# Shaping a nanobody against a peptidoglycan binding-like domain

The target is a peptidoglycan binding-like domain-containing protein from the Parcubacteria group.

Target sequence: MDFFGDDVKKKSYETRLIPHEWREDIFRPGSANKDILSLQAALIIEGFYPPAGNSLNECPMSGNFGACTEKAVKAFQKKYGIMPQSGYVGEKTRSKLNELYKK

Starting nanobody, numbered sequentially along its chain: QVQLVESGGGLVQAGGSLRLSCAASERNFIIVRMGWFRQAPGKEREFVAAILWRRGITDYADSVKGRFTISRDNNKNTISLQMNSLKPEDTAVYYCAARAFVFEGGTVLLGLHWGQGTQVTVSS

The two are predicted to dock like this:
Amino acid sequence: MDFFGDDVKKKSYETRLIPHEWREDIFRPGSANKDILSLQAALIIEGFYPPAGNSLNECPMSGNFGACTEKAVKAFQKKYGIMPQSGYVGEKTRSKLNELYKK
Amino acid sequence: QVQLVESGGGLVQAGGSLRLSCAASERNFIIVRMGWFRQAPGKEREFVAAILWRRGITDYADSVKGRFTISRDNNKNTISLQMNSLKPEDTAVYYCAARAFVFEGGTVLLGLHWGQGTQVTVSS
């Protein structure tokens, strides 16, 4: 069942994505996980996700670190003067994210 | 909170048609997927139809393909289910469901949300 997977048996629920603390680097490609999903939420708040010229249909919030997420991270890094603008979420990028979204 | 409100259920003769609607009532969200499930008395809830919100990609249970059509209205955060050639075995409570991101007071939530259901009864 594609739409919701096993969700057919689940009650309504919500999972908090922001505030969030990023404690580990995030690489491309990676497994879907909450760090990446929370990153994508932060990038939406910042206005960088989906990237310019793309739509959410092209760039879903999946928790997978793909090309759309990489582009959005580069834009985030540019806005906050983080060098290099690698699209990689390392220590400097995590520090800024935590400053803004940890609490 | 995201609330899903179904409408359009009712009693119809076999071979007839009904159109169900589901509207999401909160404005501070991004819908990922929406769809319809149904539950007949004494049976488990089963998938009927779904739409990936932005792409418009649809999926249907085999039992309803060719008879039911799901559609969306992006401007109103509303989906509809056009049900044609109805059969007595389509009798069930029909539930709307959504996965959506909800933005609330500096927090962001990812949710699974169910409506309360609308009864569809197809008489012989």

All structures and binding outcomes here are computed predictions, not measurements.

## The CDR3 strand

Q: With glycine in place of Thr107 and leucine in place of Gly111, both in CDR3, does the nanobody bind more tightly or more loosely?

A: More loosely, the prediction says, so the starting design stays. Thr107 rests against the target's Pro19, a contact glycine gives up. Leu111 reaches the target's Glu14, but the binder's Leu109 and His113 lose it, suggesting a trade with little gain.

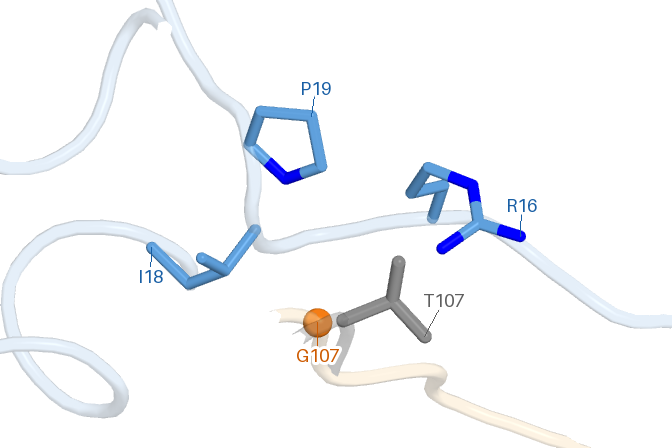
Glycine in place of Thr107 near the target's Arg16, Ile18 and Pro19, with the old side chain gray, the new orange and target residues blue. Here and below, any dashes link polar atoms that lie close in one sampled model; some don't hold up in repeat predictions, and the text doesn't count them.

Q: How is the favourability of binding affected by isoleucine in place of Val108, leucine in place of Gly111 and aspartate in place of Leu112?

A: It is predicted to drop sharply, with no reliable placement of the binder. Val108 and Leu112 normally hydrogen-bond through their backbones to the target's strand. Leu112 also nestles among the target's Phe4, Asp7 and Tyr13, where aspartate would plausibly bury a charge beside a like one.

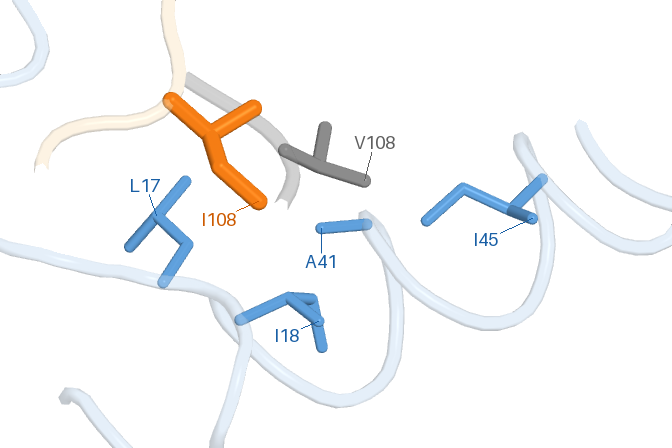
Isoleucine in place of Val108, with the target's Leu17, Ile18, Ala41 and Ile45.

Q: Do isoleucine in place of Phe101 and arginine in place of Leu110, both in CDR3, leave binding intact?

A: Yes, predicted binding is essentially untouched, and neither is kept. Phe101 covers the target's Leu17, Leu37 and Met61, while isoleucine holds only Met61. Arg110 retains the backbone bond to the target's Thr15 and lies along Leu17 and Leu37, so its long hydrocarbon stem may compensate.

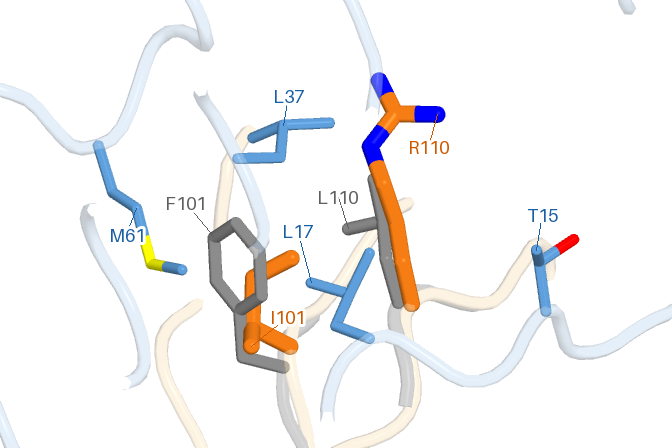
Arginine in place of Leu110 and isoleucine in place of Phe101, with the target's Thr15, Leu17, Leu37 and Met61.

## The edges of the interface

Q: What would you predict for complex formation with tryptophan in place of both Ile30 and Met34 in CDR1, plus valine in place of Phe101?

A: It is predicted to be disfavoured. Trp30 keeps the target's Ile44 and Leu56 and adds Tyr49, Pro50 and Met61, but Trp34 finds no lasting partner. Val101 falls short of the target's Leu37, and the binder's Thr107 leaves Pro19. A broader footprint evidently need not score a gain overall.

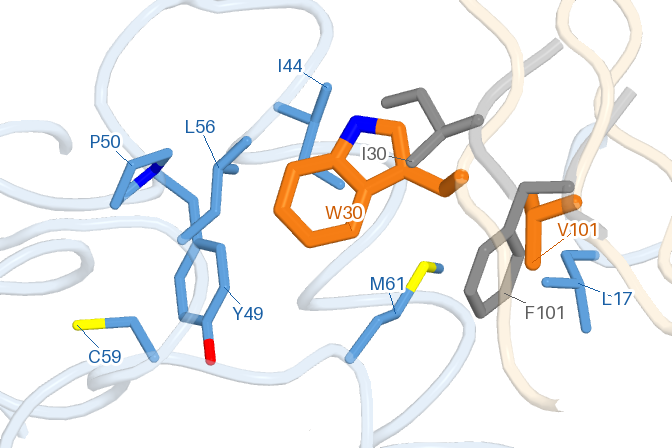
Tryptophan in place of Ile30 and valine in place of Phe101, with target residues including Ile44, Tyr49, Leu56 and Met61.

Q: Does binding survive tyrosine in place of Leu52 in CDR2 and arginine in place of Gly106 in CDR3?

A: Yes, it is predicted to improve, making this the best design so far. Gly106 only grazes the target, whereas arginine leans on the target's Tyr101 and hydrogen-bonds to it. Tyr52 brushes the target's Phe3, and the binder's Arg54 gains Pro60. These gains may outweigh the losses, which include the salt bridge from Arg99 to the target's Asp7.

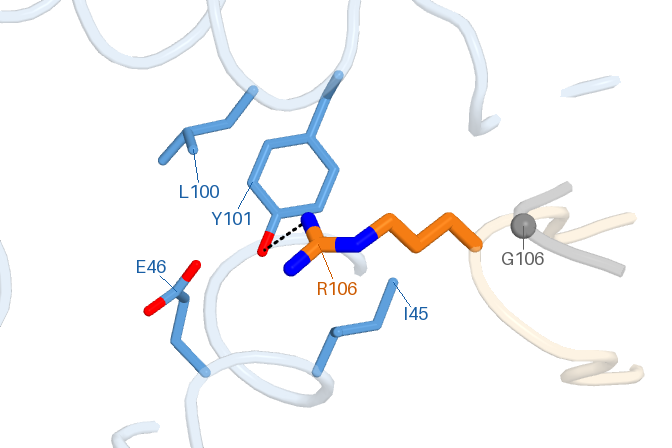
Arginine in place of Gly106, with the target's Ile45, Glu46, Leu100 and Tyr101.

## Side chains along the target's strand

Q: What happens to affinity with valine in place of both Arg99 and Phe101, and tryptophan in place of Val108, all in CDR3?

A: Predicted affinity falls steeply, and no trustworthy complex emerges. Arg99 is only lightly engaged beforehand, but Phe101 covers a hydrophobic patch and Val108 fits against the target's Leu17, Ile18 and Ala41. Tryptophan may be too bulky there, though its effect is not isolated.

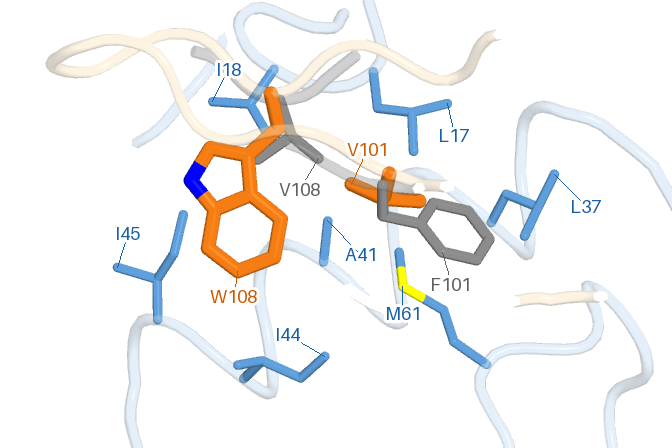
Tryptophan in place of Val108 and valine in place of Phe101, with target residues including Leu17, Ile18, Leu37 and Ala41.

Q: Is binding tighter or looser with leucine in place of Arg54 in CDR2, valine in place of Leu110 and isoleucine in place of Leu112?

A: Looser than the best design so far, by prediction. Leu54 meets the target's Leu56 but gives up Pro60 and a hydrogen bond to the Asn57 backbone, one possible cost. Val110 and Ile112 keep their backbone bonds, with Ile112 moving from the target's Asp7 to Phe3, Phe4 and Tyr13.

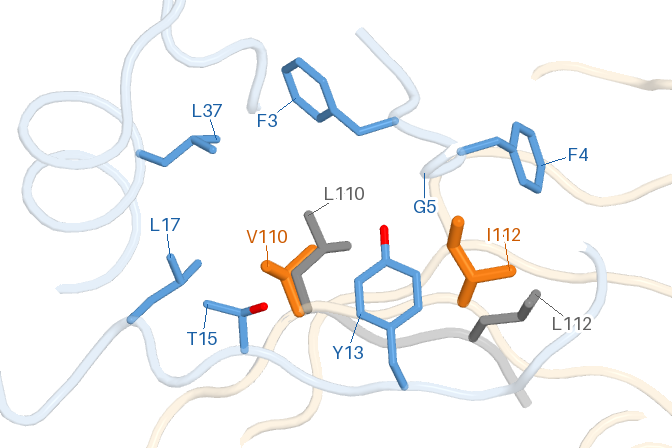
Isoleucine in place of Leu112 and valine in place of Leu110, with target residues including Phe4, Tyr13, Thr15 and Leu17.

Q: How does the favourability of binding respond to serine in place of Gly35 in CDR1, arginine in place of Leu110 and isoleucine in place of Gly111?

A: It goes up in the prediction, and all three mutations carry forward. Arg110 again spans the target's Leu17 and Leu37, this time with the binder's Phe101 present. Ile111 settles against the target's Glu14, and its branched side chain generally suits a strand. Ser35 stays off the target, while the salt bridge from Arg99 to the target's Asp7 returns.

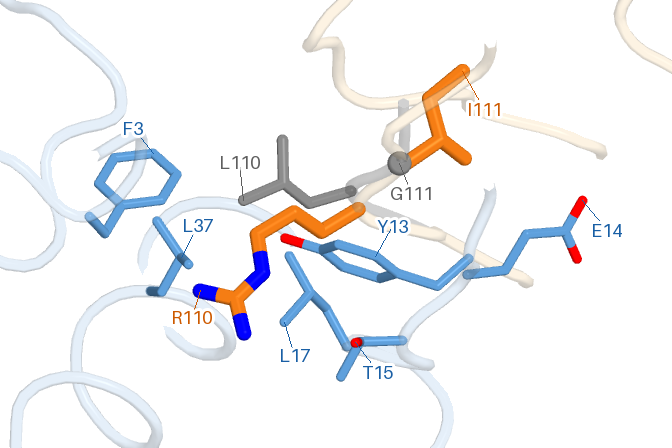
Arginine in place of Leu110 and isoleucine in place of Gly111, with target residues including Glu14, Thr15, Leu17 and Leu37.

## CDR1 and the CDR3 loop

Q: Do lysine in place of Arg33 in CDR1 and tyrosine in place of Phe103 in CDR3 leave binding intact?

A: No, they are predicted to impair it. Phe103 sits among the target's Ala41, Ile44, Ile45 and Met61, and tyrosine loses them all, perhaps because its hydroxyl suits this oily surface poorly. Lys33 touches the target's Phe3 but lacks arginine's salt bridge to Asp7.

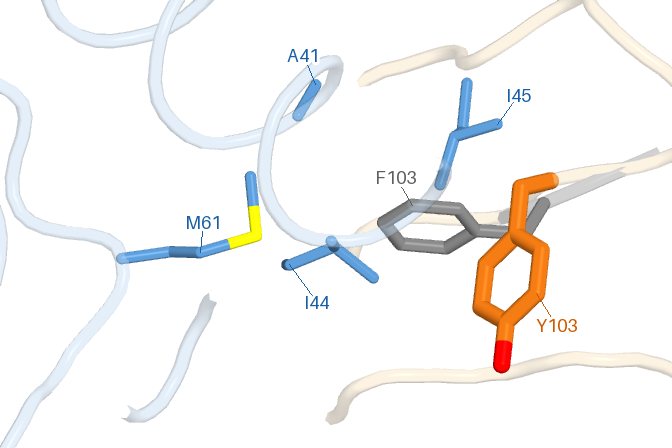
Tyrosine in place of Phe103, with the target's Ala41, Ile44, Ile45 and Met61.

Q: How should complex formation fare with histidine in place of Arg33, and in CDR3 aspartate in place of Gly105 and phenylalanine in place of Leu109?

A: The prediction disfavours it. Neither His33 nor Asp105 holds onto the target. Phe109 keeps leucine's contact with the target's Arg16 and adds Tyr13, but the binder shifts, and its Arg99 swaps the target's Asp7 for Glu14. The larger ring may disturb the alignment.

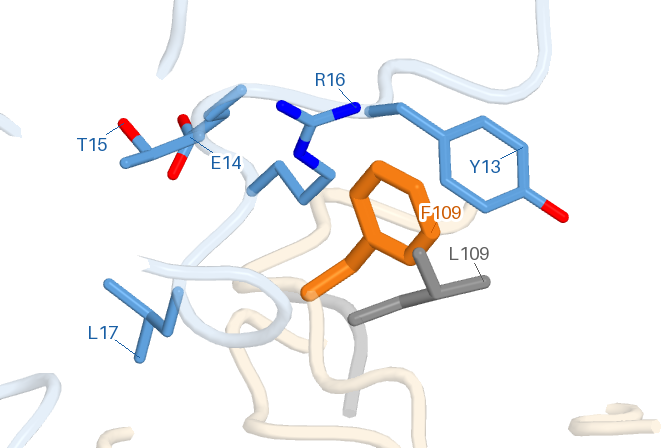
Phenylalanine in place of Leu109, with the target's strand from Tyr13 to Leu17.

Q: Does binding survive histidine in place of Phe101, leucine in place of Arg106 and phenylalanine in place of Leu112?

A: No, it is expected to weaken. The more polar His101 loses the target's Phe3 and Leu37. Leu106 cannot hydrogen-bond to the target's Tyr101, and Phe112 keeps Tyr13 but releases Asp7 and Lys10. Any of these could contribute.

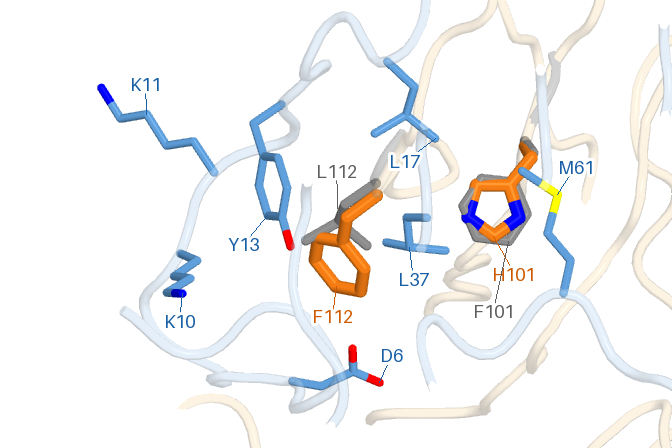
Phenylalanine in place of Leu112 and histidine in place of Phe101, with target residues including Lys10, Tyr13, Leu37 and Met61.

Q: What happens to affinity with alanine in place of Thr107 and glycine in place of Leu109?

A: Computed affinity falls. Position 107 has little contact either way, but glycine removes the side chain lying against the target's Arg16 and may loosen the strand. The binder shifts, and its Arg33 and Arg99 both lose their salt bridges to the target's Asp7.

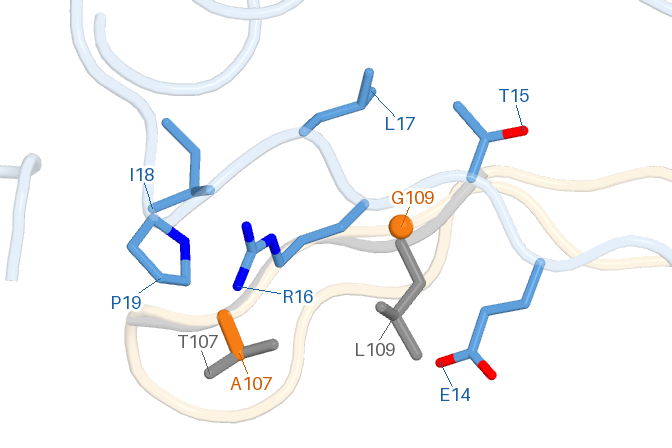
Glycine in place of Leu109 and alanine in place of Thr107, with the target's Glu14 through Pro19.

Q: Is binding tighter or looser with glycine in place of Arg106, isoleucine in place of Val108 and leucine in place of Arg110?

A: Much looser, as modelled. The two reversions give up the target's Tyr101 and Leu37. Ile108 keeps its backbone bonds and reaches the target's Ile45, while the binder's Phe103 loses Ala41, Ile45 and Met61. The extra bulk may crowd that ring out.

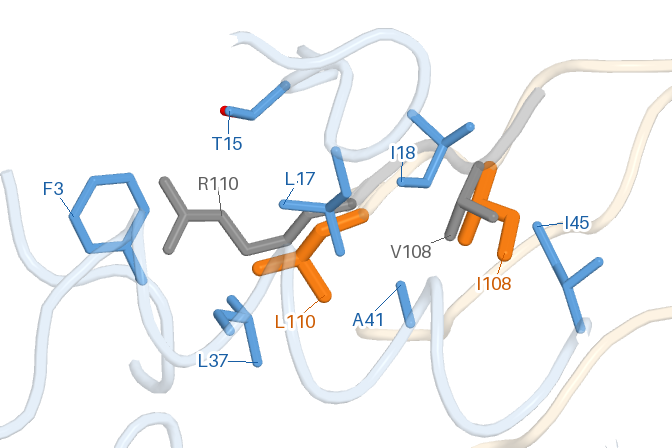
Isoleucine in place of Val108 and leucine in place of Arg110, with target residues including Leu17, Leu37, Ala41 and Ile45.

Q: How is the favourability of binding affected by histidine in place of Arg33, arginine in place of Phe103 and aspartate in place of Thr107?

A: It drops greatly in the prediction, which finds no dependable binding arrangement. Arg103 would bring a charge to the hydrophobic patch around the target's Ile44 and Ile45, a likely cost. Asp107 adds another charge near the target's Ile18 and Pro19.

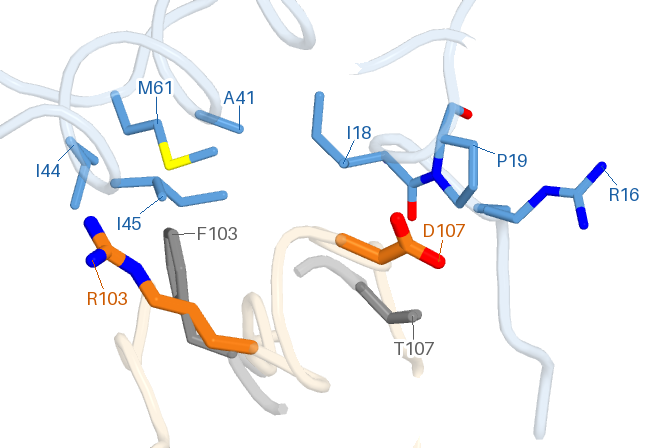
Arginine in place of Phe103 and aspartate in place of Thr107, laid onto the earlier design's pose near the target's Ile18, Pro19, Ile44 and Ile45.

Q: Do histidine in place of Arg33, isoleucine in place of Ala98 in CDR3 and aspartate in place of Gly105 leave binding intact?

A: Yes, predicted binding improves, and this becomes the best design so far. The contacts do not explain why: His33 forfeits the salt bridge to the target's Asp7, Ile98 and Asp105 stay clear of the target, and the binder's Arg106 loses its hydrogen bond. His33 and Asp105 fared worse alongside Phe109, which suggests that Phe109 hurts, Ile98 helps, or both.

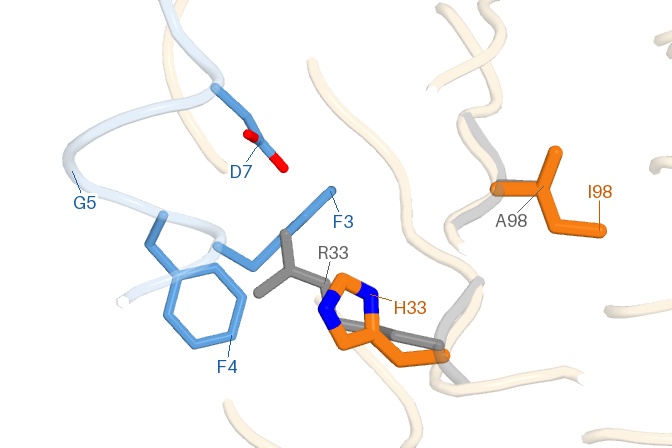
Histidine in place of Arg33 and isoleucine in place of Ala98, with the target's Phe3, Phe4, Gly5 and Asp7.

Q: What would you predict for complex formation with valine in place of Arg110 and leucine in place of His113, both in CDR3?

A: It is predicted to be strongly disfavoured. Val110 keeps the backbone bond to the target's Thr15 and touches Phe4, but seems too short to cover Leu17 and Leu37. Leu113 loses histidine's faint contact with the target's Ser12.

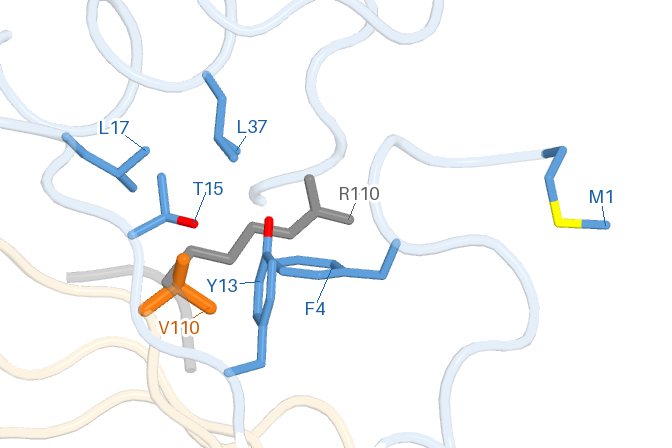
Valine in place of Arg110, with target residues including Phe4, Thr15, Leu17 and Leu37.

## What this target wants from a binder

The best design overall carries His33, Ser35, Tyr52, Ile98, Asp105, Arg106, Arg110 and Ile111. It is predicted to bind far better than the start, with a confidently modelled interface.

Final sequence: QVQLVESGGGLVQAGGSLRLSCAASERNFIIVHMSWFRQAPGKEREFVAAIYWRRGITDYADSVKGRFTISRDNNKNTISLQMNSLKPEDTAVYYCAIRAFVFEDRTVLRILHWGQGTQVTVSS

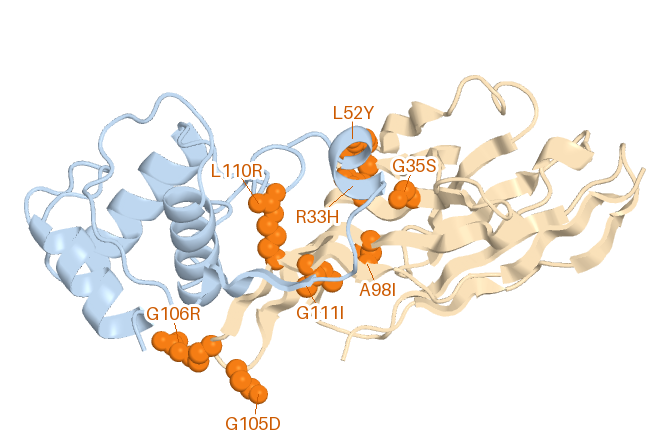
The final complex, with the target pale blue, the binder pale orange and side chains that differ from the start as orange spheres.

The predictions favor a CDR3 whose residues 108, 110 and 112 pair through their backbones with the target's strand from Tyr13 to Ile18. Along it, they favor compact valine at 108, leucine at 109 and 112, long arginine at 110 and isoleucine at 111. Phenylalanines at 101 and 103 cover the target's hydrophobic surface around Leu37, Ile44 and Met61. At the edges, the binder's Arg54, Arg99 and Arg106 meet the target's Asn57, Asp7 and Tyr101 respectively.

Because mutations came in groups, the cautions are inferences. The predictions argue against extra bulk at 108, polar or charged groups at 103, a short side chain at 110, an acid at 112, and glycine or phenylalanine at 109.